The binder covered a largely helical surface on the saposin B-type domain of cyprosin from Cynara cardunculus, where nonpolar and aromatic side chains lay among several lysines and arginines. It was an 89-residue minibinder whose second helix ran along this surface, with the first and third helices touching the edges.

Target sequence: VMSQQCKSLVDQYGKSMIEMLLSEEQPEKICSQMKLCSFDGSHDTSMIIESVVDKSKGKSSGLPMRCVPCARWVVWMQNQIRQNETEENIINYVDKLCERLPSP

Starting binder sequence: PSIEELIEIQDRLADELAELLNRKLAEGKISKEKFDAFLLLGVLYQIDHAHHAEAYKRTSDEEAKRRHREKAAEITRRQRELIEEVERQ

Predicted complex (target, then binder):
Amino acid sequence: VMSQQCKSLVDQYGKSMIEMLLSEEQPEKICSQMKLCSFDGSHDTSMIIESVVDKSKGKSSGLPMRCVPCARWVVWMQNQIRQNETEENIINYVDKLCERLPSP
Amino acid sequence: PSIEELIEIQDRLADELAELLNRKLAEGKISKEKFDAFLLLGVLYQIDHAHHAEAYKRTSDEEAKRRHREKAAEITRRQRELIEEVERQ
Repeated sequence: VMSQQCKSLVDQYGKSMIEMLLSEEQPEKICSQMKLCSFDGSHDTSMIIESVVDKSKGKSSGLPMRCVPCARWVVWMQNQIRQNETEENIINYVDKLCERLPSP
Repeated sequence: PSIEELIEIQDRLADELAELLNRKLAEGKISKEKFDAFLLLGVLYQIDHAHHAEAYKRTSDEEAKRRHREKAAEITRRQRELIEEVERQ
């Protein structure tokens, strides 16, 4: 089931995801463009500092904290994609990843 | 649940998945290939969820809004299933 879900979502979103990963060098901006978090740069350092002082308030309104995991994933994925030089090779790599997921 | 609540839940699940995957890899309980595969699916769920959350906000038709919220809720359930599967590794 998960493998089938993965392949279906790659079919639907994979090309645009890969194009964004290849076209933009700023991980936080890529994450915002993919709607994975809401990051505007104006909230990066000061929001983090306030979140450390006031955890509950920072969590409820601190959107930059959610972007950090996404940005780390983008950097990681860009590194993997660089090893596959063509878009076709990158799509094939992503398709093979889906096969690693549990099947019914 | 409201679309706003679903967005908050989905963001929390994404953080939980990332932390769990890093731990499982560091403990040697999953291979790098499985780490990559689980992470890919988690990100695809986030993208699909964000797509429906955005469509909910852009649509004025109440029935279409309801369908998008239902799709977002389904994706959140699938993300929880993914986390449970990684826990079992």

All structures and outcomes were computed rather than measured, with each effect judged by comparing predicted interfaces. Each variant was compared with its parent, the best design up to that point. Changes were always in the binder, and target residues are marked as such.

## Variant 1: L39->D + R78->N

L39->D + R78->N made the binder bind better in the prediction. On helix 2, L39 had rested against target W73, whereas D39 hydrogen-bonded to that ring and formed a salt bridge with target R72. A carboxylate plausibly suited a spot offering both an indole NH and a positive charge. On helix 3, N78 gave up the arginine's hydrogen bond to target Q5. The pose also shifted, and neither change could be credited alone. This variant became the parent.

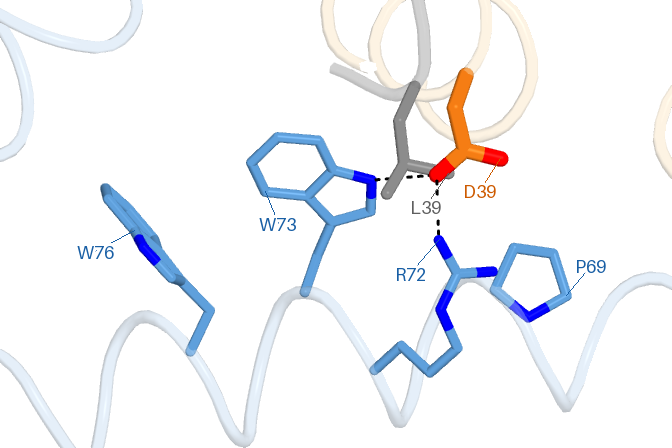
L39->D, with the old side chain in gray, the new one in orange, and target P69, R72, W73 and W76 in blue. Here and below, any dashes link polar atoms that lie close in one sampled model; a bond that most other predictions lack is treated as absent in the text.

## Variant 2: E33->D + K34->D + A50->P + H51->M

All told, the E33->D + K34->D + A50->P + H51->M variant was predicted to bind more weakly. The salt bridge to target R100 moved from binder position 33 to 34, and M51 lay against target Y13 as the histidine had. Position 50 made little contact either way, so the contacts explained little. Proline may have distorted helix 2, since it cannot donate a backbone hydrogen bond.

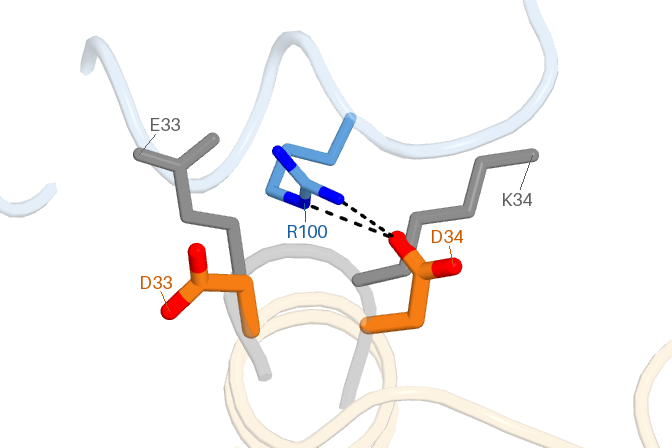
E33->D + K34->D beside target R100.

## Variant 3: L40->A + E81->R

L40->A + E81->R made predicted binding far weaker. L40 had reached from helix 2 to target C6, W73 and V94, while alanine only grazed target W73 and L97. Position 81 on helix 3 hardly met target M2 before or after. The likelier cause was therefore a gap left in the hydrophobic patch that leucine had fitted.

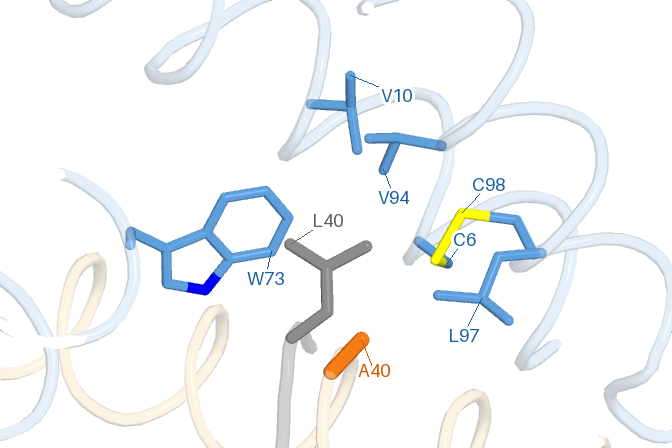
L40->A among target C6, V10, W73, V94, L97 and C98.

## Variant 4: D11->N + N22->E

The model said D11->N + N22->E left the interface about as strong as before. On helix 1, D11 had contacted target P64 and hydrogen-bonded to the backbone of target M65; N11 leaned on target R66 instead. E22 formed salt bridges with target K55 and R72, where asparagine had lacked a steady partner. Gains and losses may have cancelled, and the parent was kept.

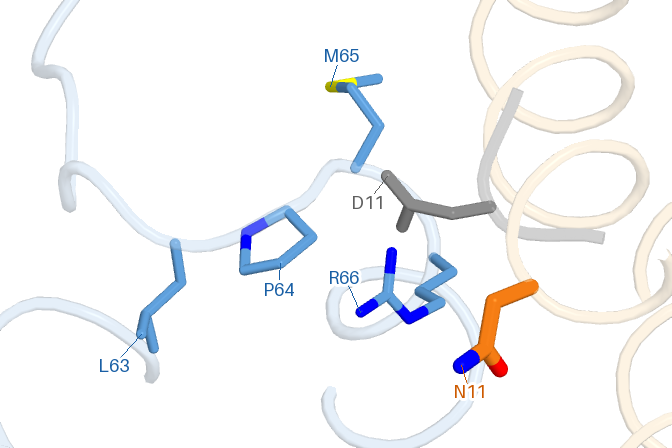
D11->N near target L63, P64, M65 and R66.

## Variant 5: N22->E + K34->D

With N22->E + K34->D, the binder was expected to bind much like its parent. Both positions went from little or no contact to a salt bridge, E22 with target K55 and D34 with target R100. However, binder E33 lost its own bridge to that arginine, suggesting that D34 merely took over an existing job. The variant was set aside.

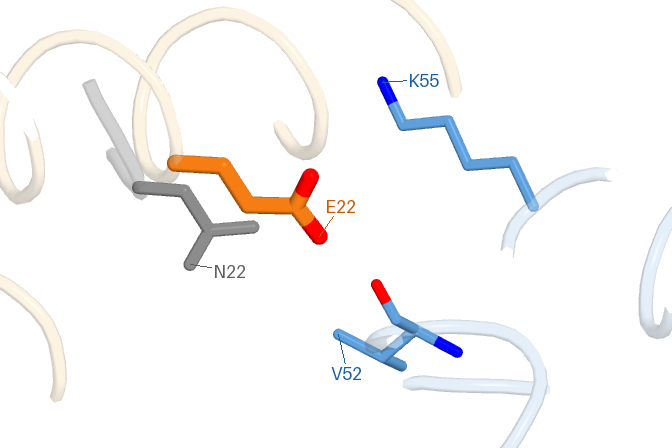
N22->E near target V52 and K55.

## Variant 6: Q10->H + D15->W + L41->I + Y45->M

Overall, the Q10->H + D15->W + L41->I + Y45->M variant bound more weakly in the model. On helix 1, H10 had no steady partner, and W15 extended the aspartate's contact with target M65 to target G58 and K59. On helix 2, I41 kept the leucine's partners, target M2, C6 and L101. M45 lost the tyrosine's hydrogen bond to target Q5 and most of its contact with target L9. Removing that ring may have mattered, though no change was isolated.

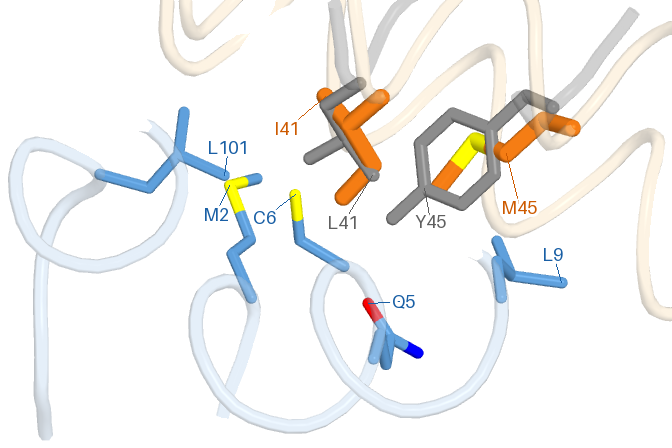
L41->I + Y45->M with target M2, Q5, C6, L9 and L101.

## Variant 7: E19->Y + I47->S

E19->Y + I47->S made computed binding weaker. I47 on helix 2 had nestled among target Y13, M17, M34 and L36, and serine kept only the contact with the tyrosine. Y19 on helix 1 newly reached target M65, but this probably could not make up for putting a small polar residue against a greasy patch.

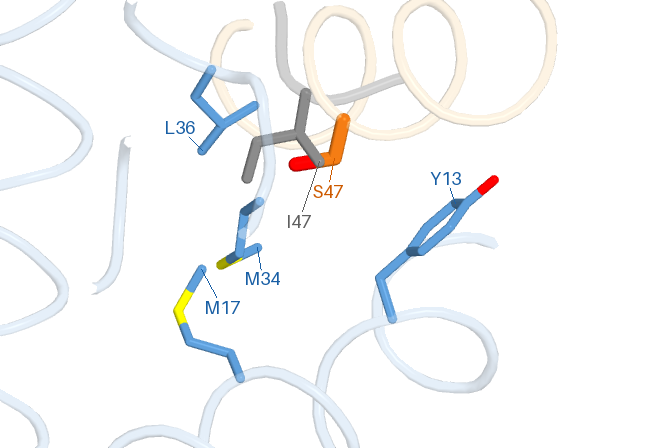
I47->S facing target Y13, M17, M34 and L36.

## Variant 8: D11->N + N22->E + K34->D + E63->G

According to the model, D11->N + N22->E + K34->D + E63->G strengthened the interface slightly. N11 again moved from target P64 and M65 to target R66. E22 bridged to target K55 and R72, and D34 replaced binder E33 in the bridge to target R100. Binder D15 also gained a salt bridge and a backbone hydrogen bond with target R66.

Position 63 on helix 3 had no steady contact in either form, and the other changes had been neutral in pairs, so the source of the small gain was unclear. This variant became the parent.

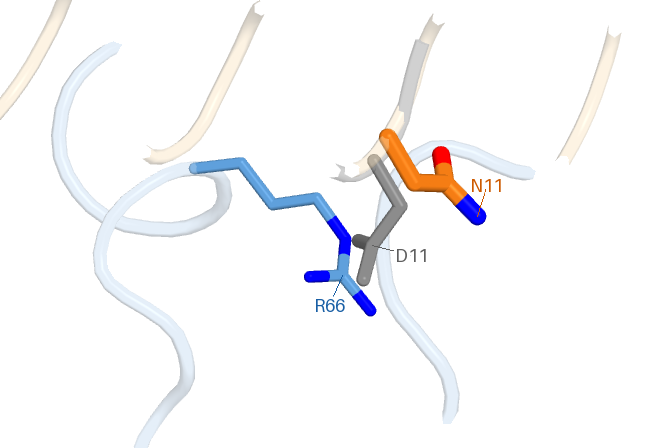
D11->N beside target R66, with the old binder laid onto the new pose.

## Variant 9: A18->F + L40->Y

A18->F + L40->Y left the binder with poorer predicted binding. On helix 1, F18 exchanged the alanine's contacts with target M65 and P69 for target K55 and R72. Y40 kept target W73, V94 and L97 and added V10 and M77, but lost C6. A bulky ring with a hydroxyl may have fitted this patch less well than leucine, although F18 could also have been responsible.

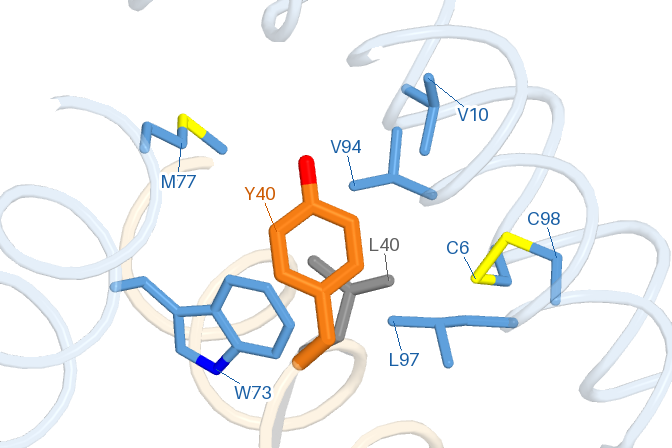
L40->Y among target C6, V10, W73, M77, V94 and L97.

## Variant 10: E19->A + V43->F

On balance, the E19->A + V43->F variant was predicted to bind slightly more strongly. V43 on helix 2 had touched target P69, C70 and W73. Phenylalanine kept these and stretched to target M17, M34 and L36, while A19 largely withdrew from target M65. Fuller coverage of nonpolar surface by the ring was the likelier explanation, though it was not tested alone. Both changes were carried into the new parent.

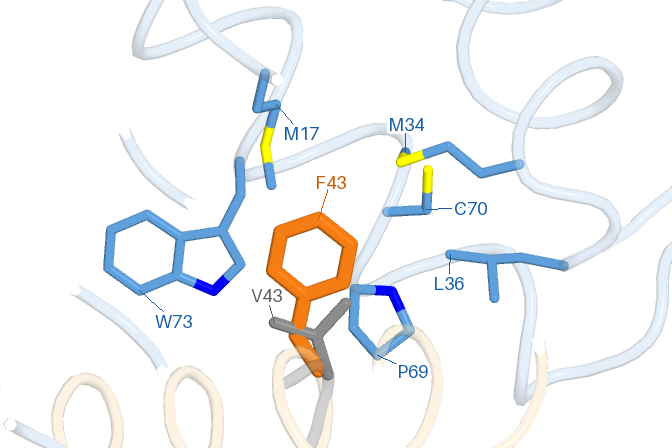
V43->F with target M17, M34, L36, P69, C70 and W73.

## Variant 11: Y45->F + H68->I

Y45->F + H68->I made no real difference to modelled binding. F45 stayed against target L9 but lost the hydrogen bond to target Q5, and position 68 on helix 3 remained without a steady partner. Together with the methionine in variant 6, this suggested that the ring at position 45 mattered more than its hydroxyl. The parent stood.

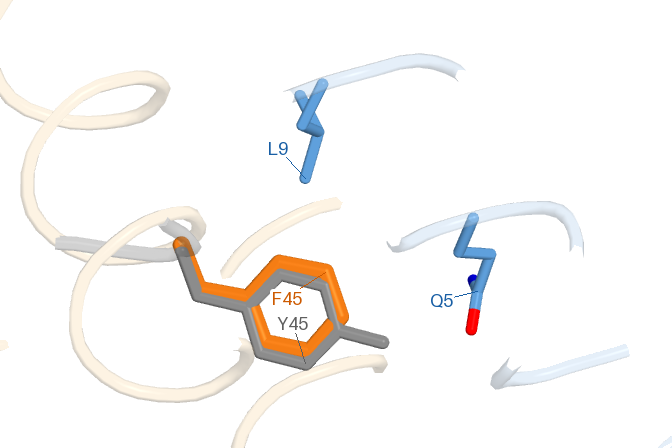
Y45->F beside target Q5 and L9.

## Variant 12: E22->L + E33->Y

The model said E22->L + E33->Y left interface strength essentially intact. L22 gave up the salt bridges to target K55 and R72 and only brushed target V53 and M65. Y33 lay against target R100 as the glutamate had. The lost bridges may have been worth little, or a new one from binder D36 to target R72 may have compensated. Neither change was kept.

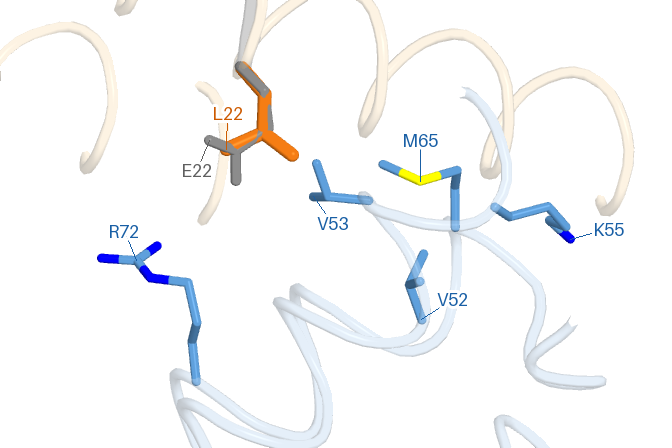
E22->L near target V52, V53, K55, M65 and R72.

## Variant 13: F35->H + E62->P

Carrying F35->H + E62->P, the binder was expected to bind about as well as its parent. F35 on helix 2 had leaned on target R72, which histidine scarcely reached, and binder D39 lost its salt bridge to the same arginine. Position 62 on helix 3 made no steady contact before or after. These interactions with target R72 thus seemed dispensable, and the parent was retained.

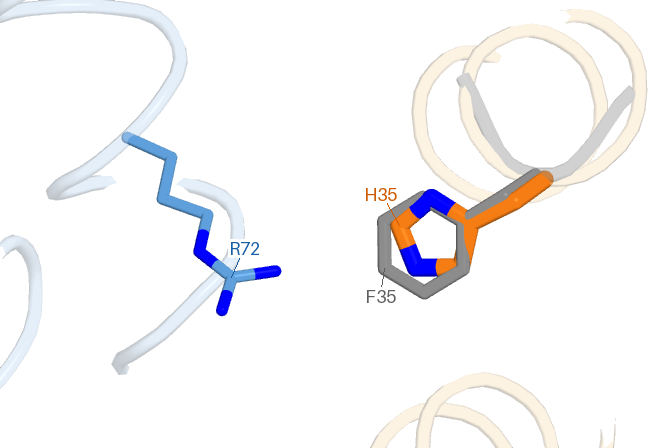
F35->H beside target R72.

## Variant 14: F43->Y + L44->F + L82->I + E85->Y

All told, the F43->Y + L44->F + L82->I + E85->Y variant had about the same predicted affinity as its parent. Y43 kept all the phenylalanine's partners. F44 stayed on target L9 and V10, trading target C6 for Y13 and M17. On helix 3, I82 drew back from target M2, while Y85 kept the glutamate's contacts with target M2 and P102. The surface appeared to tolerate these rings, but the variant was not carried forward.

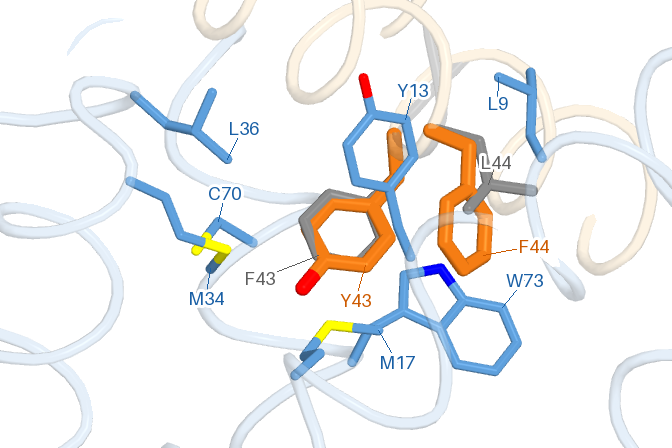
F43->Y + L44->F with target L9, Y13, M17, M34, L36, C70 and W73.

## The best design and what the target favored

Variant 10 ranked highest, with far better predicted binding than the start. It carried D11->N + E19->A + N22->E + K34->D + L39->D + V43->F + E63->G + R78->N.

Final binder sequence: PSIEELIEIQNRLADELAALLERKLAEGKISKEDFDAFDLLGFLYQIDHAHHAEAYKRTSDEGAKRRHREKAAEITRNQRELIEEVERQ

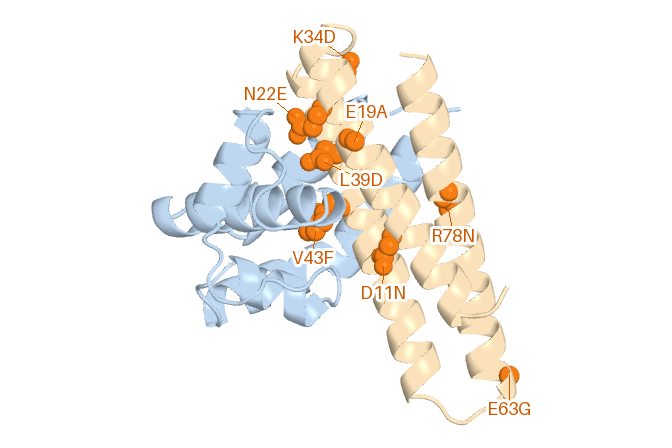
The final complex, with the target in pale blue, the binder in pale orange, and side chains that differ from the start as orange spheres.

The predictions favored a nonpolar face on binder helix 2, though every preference was inferred from grouped changes. That meant leucine at 40 against target W73 and V94, an aromatic ring at 43 reaching target M17 and L36, and isoleucine at 47 against target Y13 and M34. Hydrophobic residues at 41 and 44 and a ring at 45 completed the face.

At the rim, the favored designs had aspartate at 39 beside target R72 and W73. Acids at 15, 22 and 34 matched the target's basic residues, but extra salt bridges brought little predicted gain. The predictions argued against shrinking 40 or 47 and, less clearly, against tyrosine at 40, phenylalanine at 18, methionine at 45 and proline within helix 2.